Q: What is the target, and where does the binder sit?

A: It is a response regulator receiver domain-containing protein from Roseobacteraceae, possibly just one domain of it. The site combines loops and helices, with acidic residues beside a hydrophobic patch.

Q: The target sequence is: MSDKITSILVIEDSAADREMFRRVLGQICAADVQVCFAADLATARQRLDEHLVAFIILDNVLPDGRGADFISELAQHRDWQKIPVLVVSDWPTPFMFDKVRNARAKAILSKDDFRAPVIRPYIENIPHAAKRA

The starting binder, a nanobody numbered sequentially along its chain, is: QVQLQESGGGLVQPGGSLRLSCIASGRTFILSRMGWFRQVPGKERTFVSGIKLNDDSTYYVNSVKGRFTISRDRAKNTVYLQMNSLKPEDTAVYYCAALKPGSVYWYWGQGTQVTVSS

Computed backbone of the complex, before any changes:
Amino acid sequence: MSDKITSILVIEDSAADREMFRRVLGQICAADVQVCFAADLATARQRLDEHLVAFIILDNVLPDGRGADFISELAQHRDWQKIPVLVVSDWPTPFMFDKVRNARAKAILSKDDFRAPVIRPYIENIPHAAKRA
Amino acid sequence: QVQLQESGGGLVQPGGSLRLSCIASGRTFILSRMGWFRQVPGKERTFVSGIKLNDDSTYYVNSVKGRFTISRDRAKNTVYLQMNSLKPEDTAVYYCAALKPGSVYWYWGQGTQVTVSS
């Protein structure tokens, strides 16, 4: 039937951290929301072309660049500029705060704060397929 | 509050080694992460290496993996960065940095210059 499943894209190079993100998002997301992953920025761009991405969770330290620079790239991209971004990193750079303020990024959090009660307010308002109450 | 003091910078030839130290003082019990950033003039401060103080897990940017080692001495509230196989590209001011749990706002040291040159 429909191939238009709303996706959350998680950009994180650590397998252990990706599994943690999967587990937490599984507590929050409706069944019609897919969580997809990219271990680097090159793969993240492929995912953005392949899926209907409604939300991005972005680590700052990545093998092929900084998440902070990717925030600027997203903000300037005609097709991706409206996708909300949550930065989740244990190693934020100082200039990320200016980039977050000037883009559609929602916040910068540490990975310690990636827990369902903290994350749910950011995720619950993303566009998704209608679901029965 | 927390104060951070770096030492151990200097001039070294390519292929050489340096060991940076960062002593934390003040309310150090509130810290959860410590690490090193570096800055080249005209560029932004960038992450080099970090250590989580709860379990001593370590993290490195790819360009320094295998060459740099972060460690700490809990009794002395000191974090070290052992820098081996130094390259001219490693030339920068190195800053010690620290975070408390849940924060994204670093405490910073004053910086120590590392110069790798023939």
């Amino acid at each position: 039937m429909s191939d238009k499943i709303t996706s959350i894209l998680v950009i994180e190079d650590s397998a252990a951290d990706r599994e943690m993100f999967r587990r937490v998002l599984g507590q929050i997301c409706a069944a019609d929301v897919q969580v997809c992953f990219a271990a680097d920025l090159a793969t993240a761009r492929q995912r953005l072309d392949e899926h209907l991405v409604a939300f991005i969770i972005l680590d700052n330290v990545l093998p092929d660049g900084r998440g902070a620079d990717f925030i600027s790239e997203l903000a300037q991209h005609r097709d991706w500029q409206k996708i909300p971004v949550l930065v989740v990193s244990d190693w934020p750079t100082p200039f990320m705060f200016d980039k977050v303020r000037n883009a559609r990024a929602k916040a910068i959090l540490s990975k310690d704060d990636f827990r369902a009660p903290v994350i749910r307010p950011y995720i619950e308002n993303i566009p998704h397929a209608a679901k029965r109450a | 509050q927390v104060q951070l003091q770096e030492s151990g910078g200097g001039l070294v030839q390519p292929g050489g080694s340096l060991r940076l130290s960062c002593i934390a003082s003040g309310r150090t019990f509130i810290l959860s992460r410590m690490g090193w950033f570096r800055q080249v003039p005209g560029k932004e401060r960038t992450f080099v290496s970090g250590i989580k103080l709860n379990d001593d897990s370590t993290y490195y940017v790819n360009s320094v993996k295998g060459r740099f080692t972060i460690s700490r001495d809990r009794a002395k509230n000191t974090v070290y960065l052992q820098m081996n196989s130094l390259k001219p590209e490693d030339t920068a001011v190195y800053y010690c940095a620290a975070l408390k749990p849940g924060s994204v706002y670093w405490y910073w040291g004053q910086g120590t210059q590392v110069t790798v040159s023939s």

What evidence is there for each step?

A: All structures and binding changes are computed, and none is measured. Each step mutates the binder and is compared with the working design, the best so far.

Q: The first step pairs p.Lys52Thr with p.Tyr105Pro. Lys52 in CDR2 forms a salt bridge with target Asp90, and Tyr105 in CDR3 rests on target Phe97. Does the grip weaken or strengthen?

A: It is predicted to weaken, with no reliable pose. Losing the charge or constraining CDR3 could be responsible.

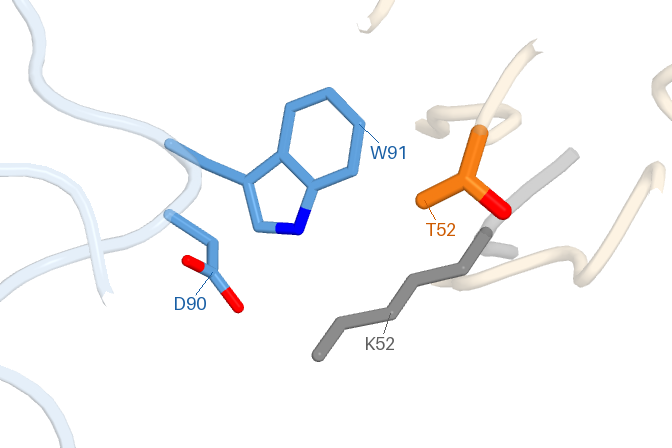
Position 52 with p.Lys52Thr near target Asp90 and Trp91, showing the old side chain in gray, the new in orange and target residues in blue. These views use one predicted model apiece and draw its polar contacts as dashes; the text goes by what most predictions agree on, which may be fewer bonds.

Q: Leu99 grazes target Asp90 and Pro92, while Gly102 grazes target Ser110, Asp112 and Asp113. Is the p.Leu99Pro, p.Gly102Pro variant a weaker or stronger partner?

A: Weaker, the model suggests. Neither proline holds a contact, and binder Arg33 loses its salt bridges to target Asp90 and Asp112. The prolines may distort CDR3.

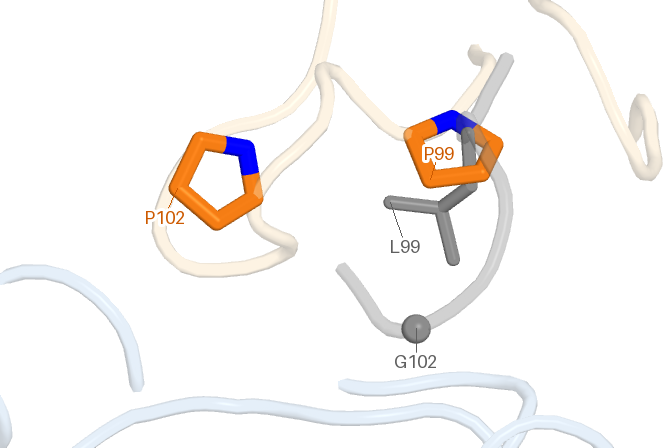
The p.Leu99Pro and p.Gly102Pro sites, with the old binder laid onto the new pose.

Q: Besides those bridges, Arg33 in CDR1 touches target Trp91, as does binder Tyr59. Do p.Arg33His, p.Tyr59Lys and p.Gly102Arg together strengthen or weaken the complex?

A: They weaken it in the prediction. No dependable pose emerges, so contacts cannot assign the blame.

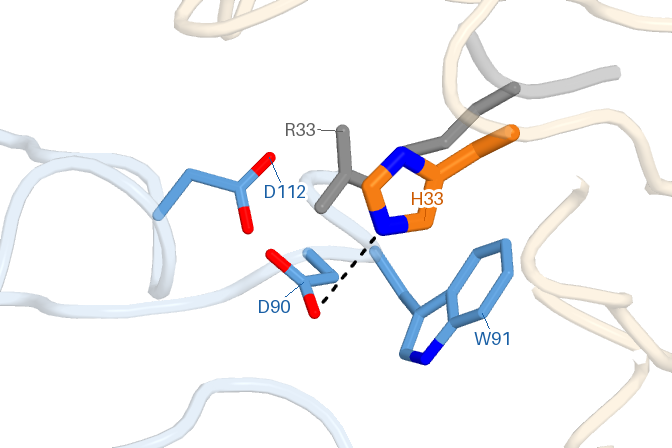
The p.Arg33His site with target Asp90, Trp91 and Asp112.

Q: How do p.Leu99Arg and p.Tyr105Asn, replacing the residues by target Asp90 and Phe97, alter recognition?

A: Predicted recognition is about unchanged, so the starting design stays. Arg99 makes a salt bridge and a backbone hydrogen bond with target Asp90. Asn105 holds no contact, and binder Val104 leaves target Pro92. Gains and losses may cancel.

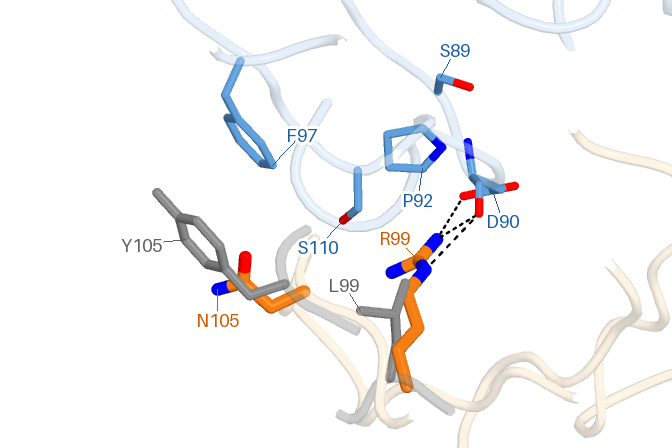
The p.Leu99Arg and p.Tyr105Asn sites near target Asp90, Pro92 and Phe97.

Q: Next come p.Arg33Ser, p.Gly50Phe and p.Gly102Asp. Arg33 bridges target aspartates, Gly102 lies near some, and Gly50 brushes target Trp91. What happens to the grip?

A: The computed grip is far weaker, without a credible pose. Lost positive charge, added bulk and an acid facing acids are all plausible causes.

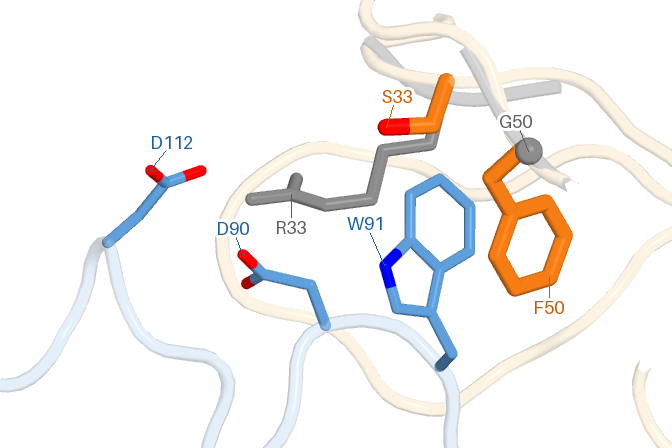
The p.Arg33Ser and p.Gly50Phe sites on the earlier pose, with target Asp90, Trp91 and Asp112.

Q: Trp106 lies against target Trp91 and Pro92 and hydrogen-bonds to the latter's backbone. Does p.Trp106Ile, with p.Arg33Val and p.Gly102Lys by the aspartates, make a weaker or stronger partner?

A: A much weaker one is predicted, with no trustworthy pose. Isoleucine cannot donate a side-chain hydrogen bond and valine cannot form salt bridges, and either loss may matter.

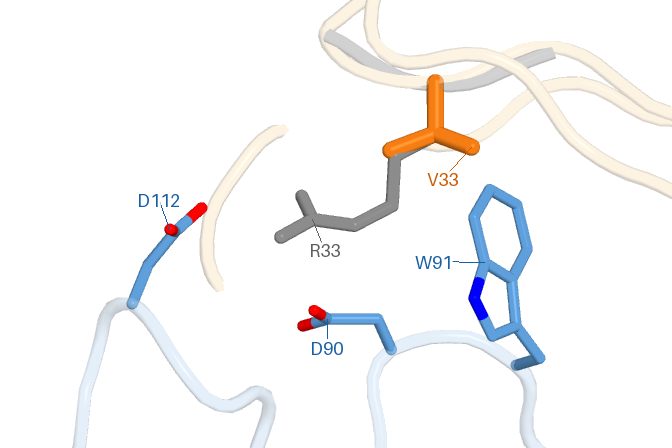
The p.Arg33Val site on the earlier pose, with target Asp90, Trp91 and Asp112.

Q: Pro101 has no lasting contact, whereas Arg33 and Leu99 both face target Asp90. Do p.Arg33His, p.Leu99Arg and p.Pro101Lys strengthen or weaken the complex?

A: They strengthen the modelled complex, and all are carried forward. His33 still touches target Asp90 and Trp91, and Lys101 reaches target Asp112. Arg99 takes over the salt bridges to both aspartates and hydrogen-bonds to the Asp90 backbone. Position 99 may be the better place for that charge, though no mutation is isolated.

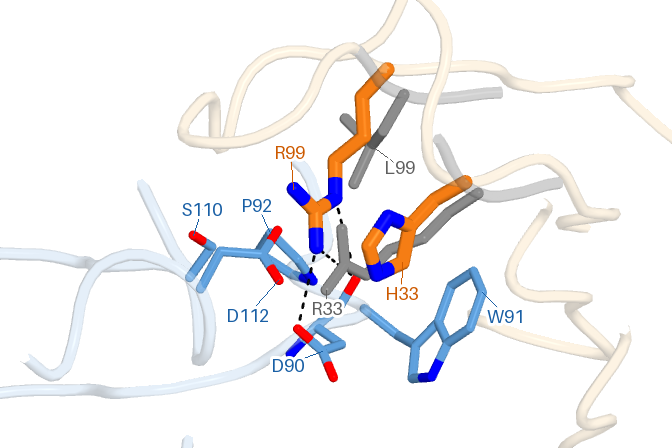
The p.Arg33His and p.Leu99Arg sites with target Asp90, Trp91 and Asp112.

Q: How does p.Gly50Met alone, at that light contact with target Trp91, alter recognition?

A: Predicted recognition worsens sharply, and no convincing pose remains. There is probably no room for such a side chain here.

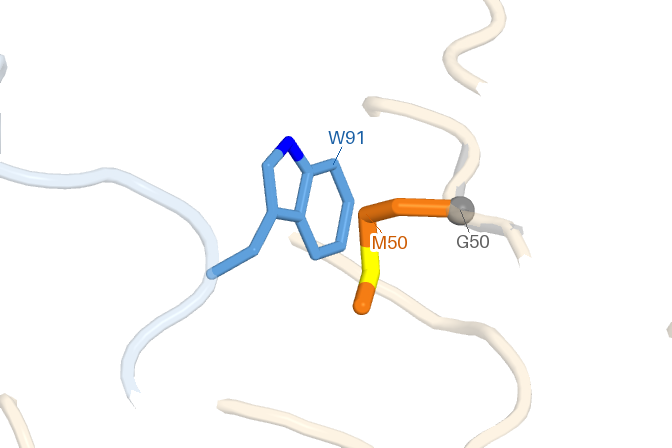
The p.Gly50Met site on the earlier pose, beside target Trp91.

Q: Ile51 only skims target Trp91, and Gly102 skims target Asp112 and Asp113. Do p.Ile51Ala and p.Gly102Arg loosen or tighten the grip?

A: They tighten it, by prediction, and both join the working design. Ala51 still skims Trp91. Arg102 forms backbone hydrogen bonds with target Asp112 and lies against Asp113 and the like-charged Arg115. Engaging this polar loop probably helps.

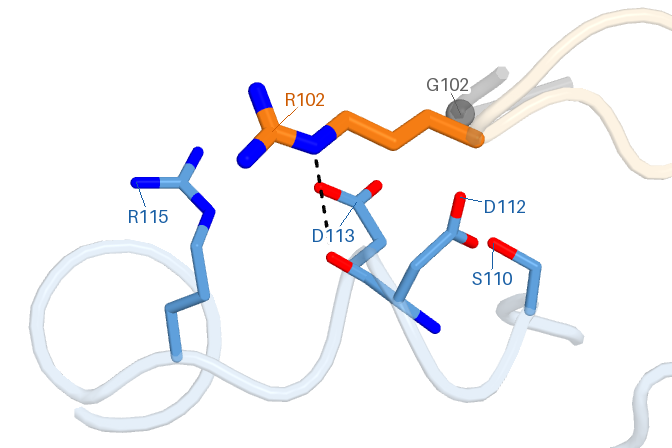
The p.Gly102Arg site with target Ser110, Asp112, Asp113 and Arg115.

Q: Tyr105 still rests on target Phe97. Is the p.Tyr105Thr variant a weaker or stronger partner?

A: Neither, according to the model, so tyrosine stays. Thr105 makes no stable contact, while binder Arg102 trades a hydrogen bond to target Asp112 for a salt bridge to Asp113. The aromatic contact seems dispensable.

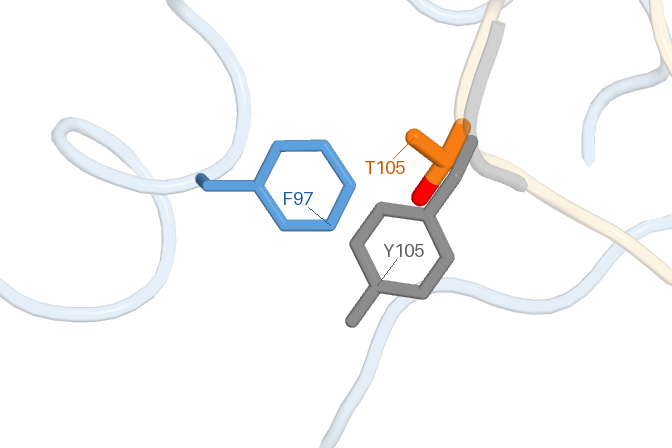
The p.Tyr105Thr site near target Phe97.

Q: Arg102 spans target Asp112, Asp113 and Arg115. Does p.Arg102Asn strengthen or weaken the complex?

A: It does neither in the prediction, and arginine stays. Asn102 hydrogen-bonds to target Asp113, suggesting that positive charge is optional here.

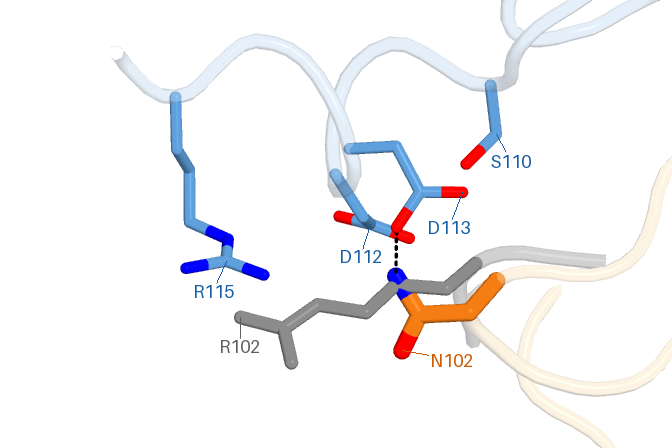
The p.Arg102Asn site with target Asp112, Asp113 and Arg115.

Q: His33 sits against target Asp90 and Trp91. How does p.His33Lys alter recognition?

A: Computed recognition worsens, even though Lys33 adds salt bridges to target Asp90 and Asp112. Binder Val104 leaves target Pro92, and binder Arg102 shifts its bonding toward Asp113. A further positive charge may compete with binder Arg99 and unsettle CDR3.

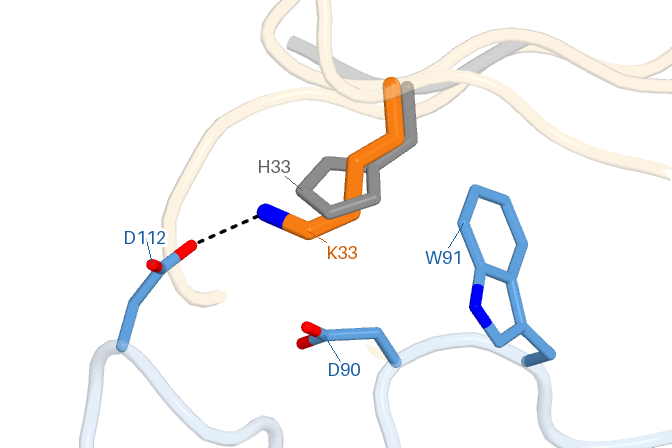
The p.His33Lys site with target Asp90, Trp91 and Asp112.

Q: Does p.Arg102Ser, shortening the side chain that reaches target Arg115, weaken or strengthen the grip?

A: The expected grip is essentially unchanged, so arginine remains. Ser102 hydrogen-bonds to target Asp113 and, through its backbone, to Asp112. A small polar residue apparently suffices.

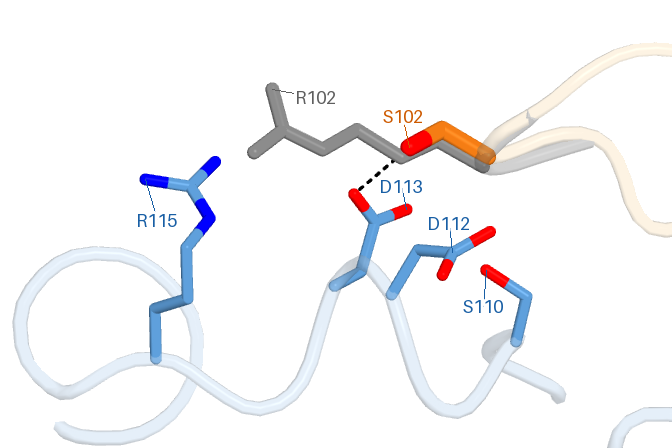
The p.Arg102Ser site with target Asp112, Asp113 and Arg115.

Q: Val104 nestles among target Pro92, Phe97, Ile108, Leu109 and Ser110. Is p.Val104Pro, with p.Gly50Pro by target Trp91 and p.Tyr105Phe by Phe97, a weaker or stronger partner?

A: Far weaker in the model, with no settled pose. Either proline could disturb the backbone, but the mutations cannot be separated.

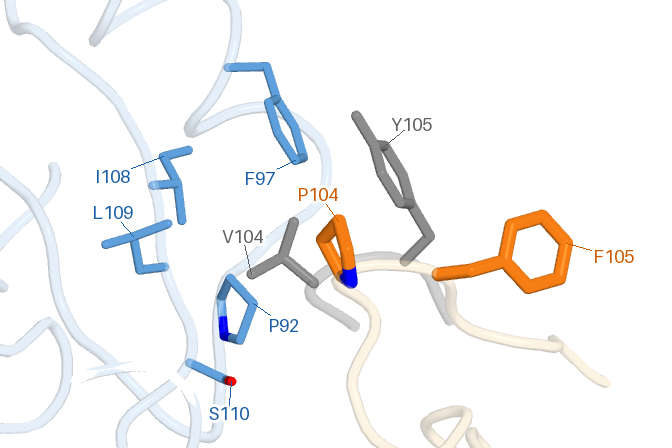
The p.Val104Pro and p.Tyr105Phe sites on the earlier pose, near target Pro92, Phe97 and Ile108.

Q: Arg102 holds target Asp112, Tyr105 touches Phe97, and Trp106 covers Trp91 and Pro92. Do p.Arg102Pro, p.Tyr105Glu and p.Trp106Tyr strengthen or weaken the complex?

A: They weaken the predicted complex. Pro102 and Glu105 keep no contacts. Tyr106 retains the hydrogen bond to target Pro92 but leaves Trp91 for Pro94. Binder Arg99 loses its salt bridge to target Asp90, and new lysine bridges to Asp112 seem not to compensate.

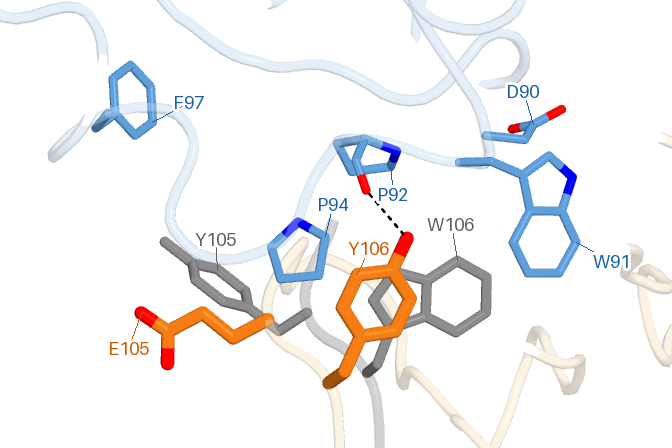
The p.Trp106Tyr and p.Tyr105Glu sites near target Trp91, Pro92, Pro94 and Phe97.

Q: Tyr59 in CDR2 leans on target Trp91. How does p.Tyr59Lys on its own alter recognition?

A: Predicted recognition improves, and the mutation is kept. Lys59 touches target Trp91 and Val61 and forms a salt bridge with Asp13. Its hydrocarbon stem probably preserves packing while its tip reaches the acid. Its earlier appearance in a weaker combination hid this benefit.

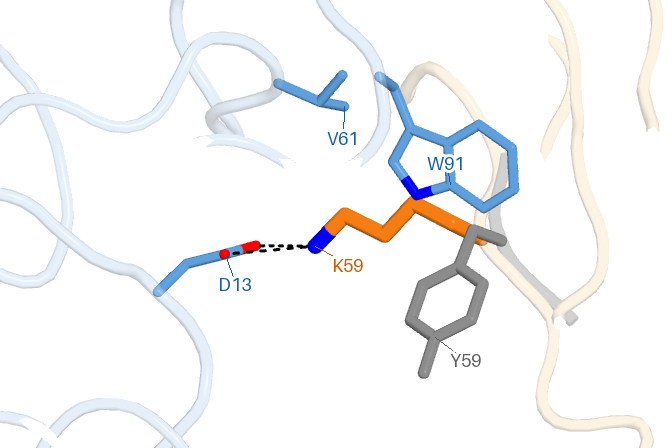
The p.Tyr59Lys site with target Asp13, Val61 and Trp91.

Q: Ala51 has only a glancing contact with target Trp91. Does restoring isoleucine with p.Ala51Ile change the grip?

A: The modelled grip is about the same, so alanine stays. Ile51 touches just as lightly, and binder His33 gains a hydrogen bond to target Asp90. This suggests that the earlier paired gain came from position 102.

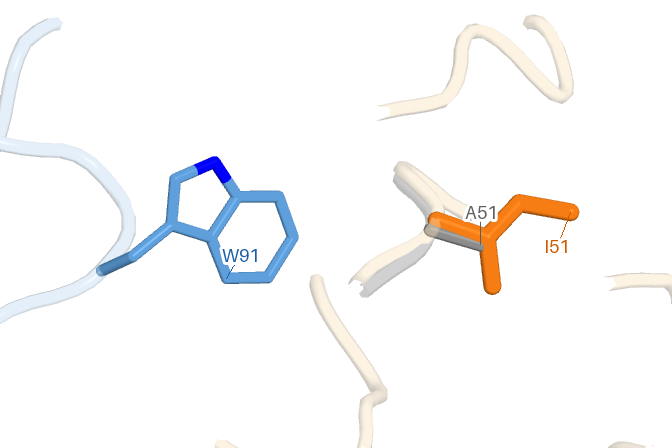
The p.Ala51Ile site near target Trp91.

Q: Which design is best overall?

A: It carries p.Arg33His, p.Ile51Ala, p.Tyr59Lys, p.Leu99Arg, p.Pro101Lys and p.Gly102Arg. It is predicted to bind far better than the start, with a confidently modelled interface. Its sequence is: QVQLQESGGGLVQPGGSLRLSCIASGRTFILSHMGWFRQVPGKERTFVSGAKLNDDSTKYVNSVKGRFTISRDRAKNTVYLQMNSLKPEDTAVYYCAARKKRSVYWYWGQGTQVTVSS

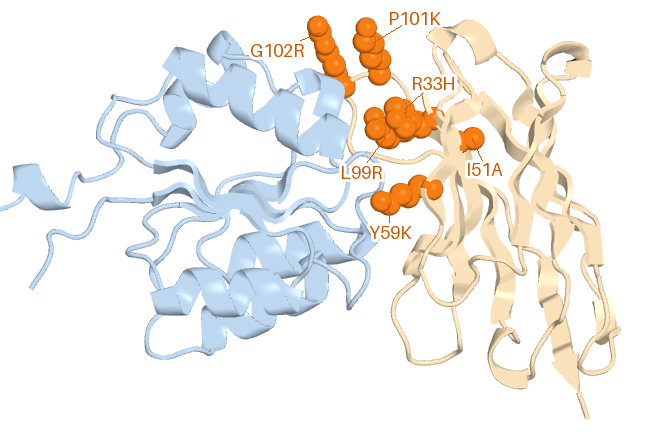
The final complex, with the target pale blue, the binder pale orange and changed side chains as orange spheres.

Q: What does this target want from a binder?

A: The predictions favor well-placed positive charges around a hydrophobic center. Binder Arg99 and Lys52 pair with target Asp90, and Lys59 with Asp13, while Lys101 lies against Asp112. Position 102 suits arginine, asparagine or serine, which all bond to the target's Asp112 and Asp113 loop.

Binder Val104 and Trp106 cover the hydrophobic patch around target Pro92, although neither is changed alone. Framework Phe37, Phe47 and Trp108 extend the packing, and Glu44 pairs with target Arg66 and Lys99. Binder positions 51 and 105 tolerate some change.

The predictions also favor keeping Gly50 and having histidine rather than lysine at 33 alongside Arg99, since extra salt bridges do not guarantee a gain. New CDR3 prolines are best avoided, as every combination introducing one is predicted to bind less well.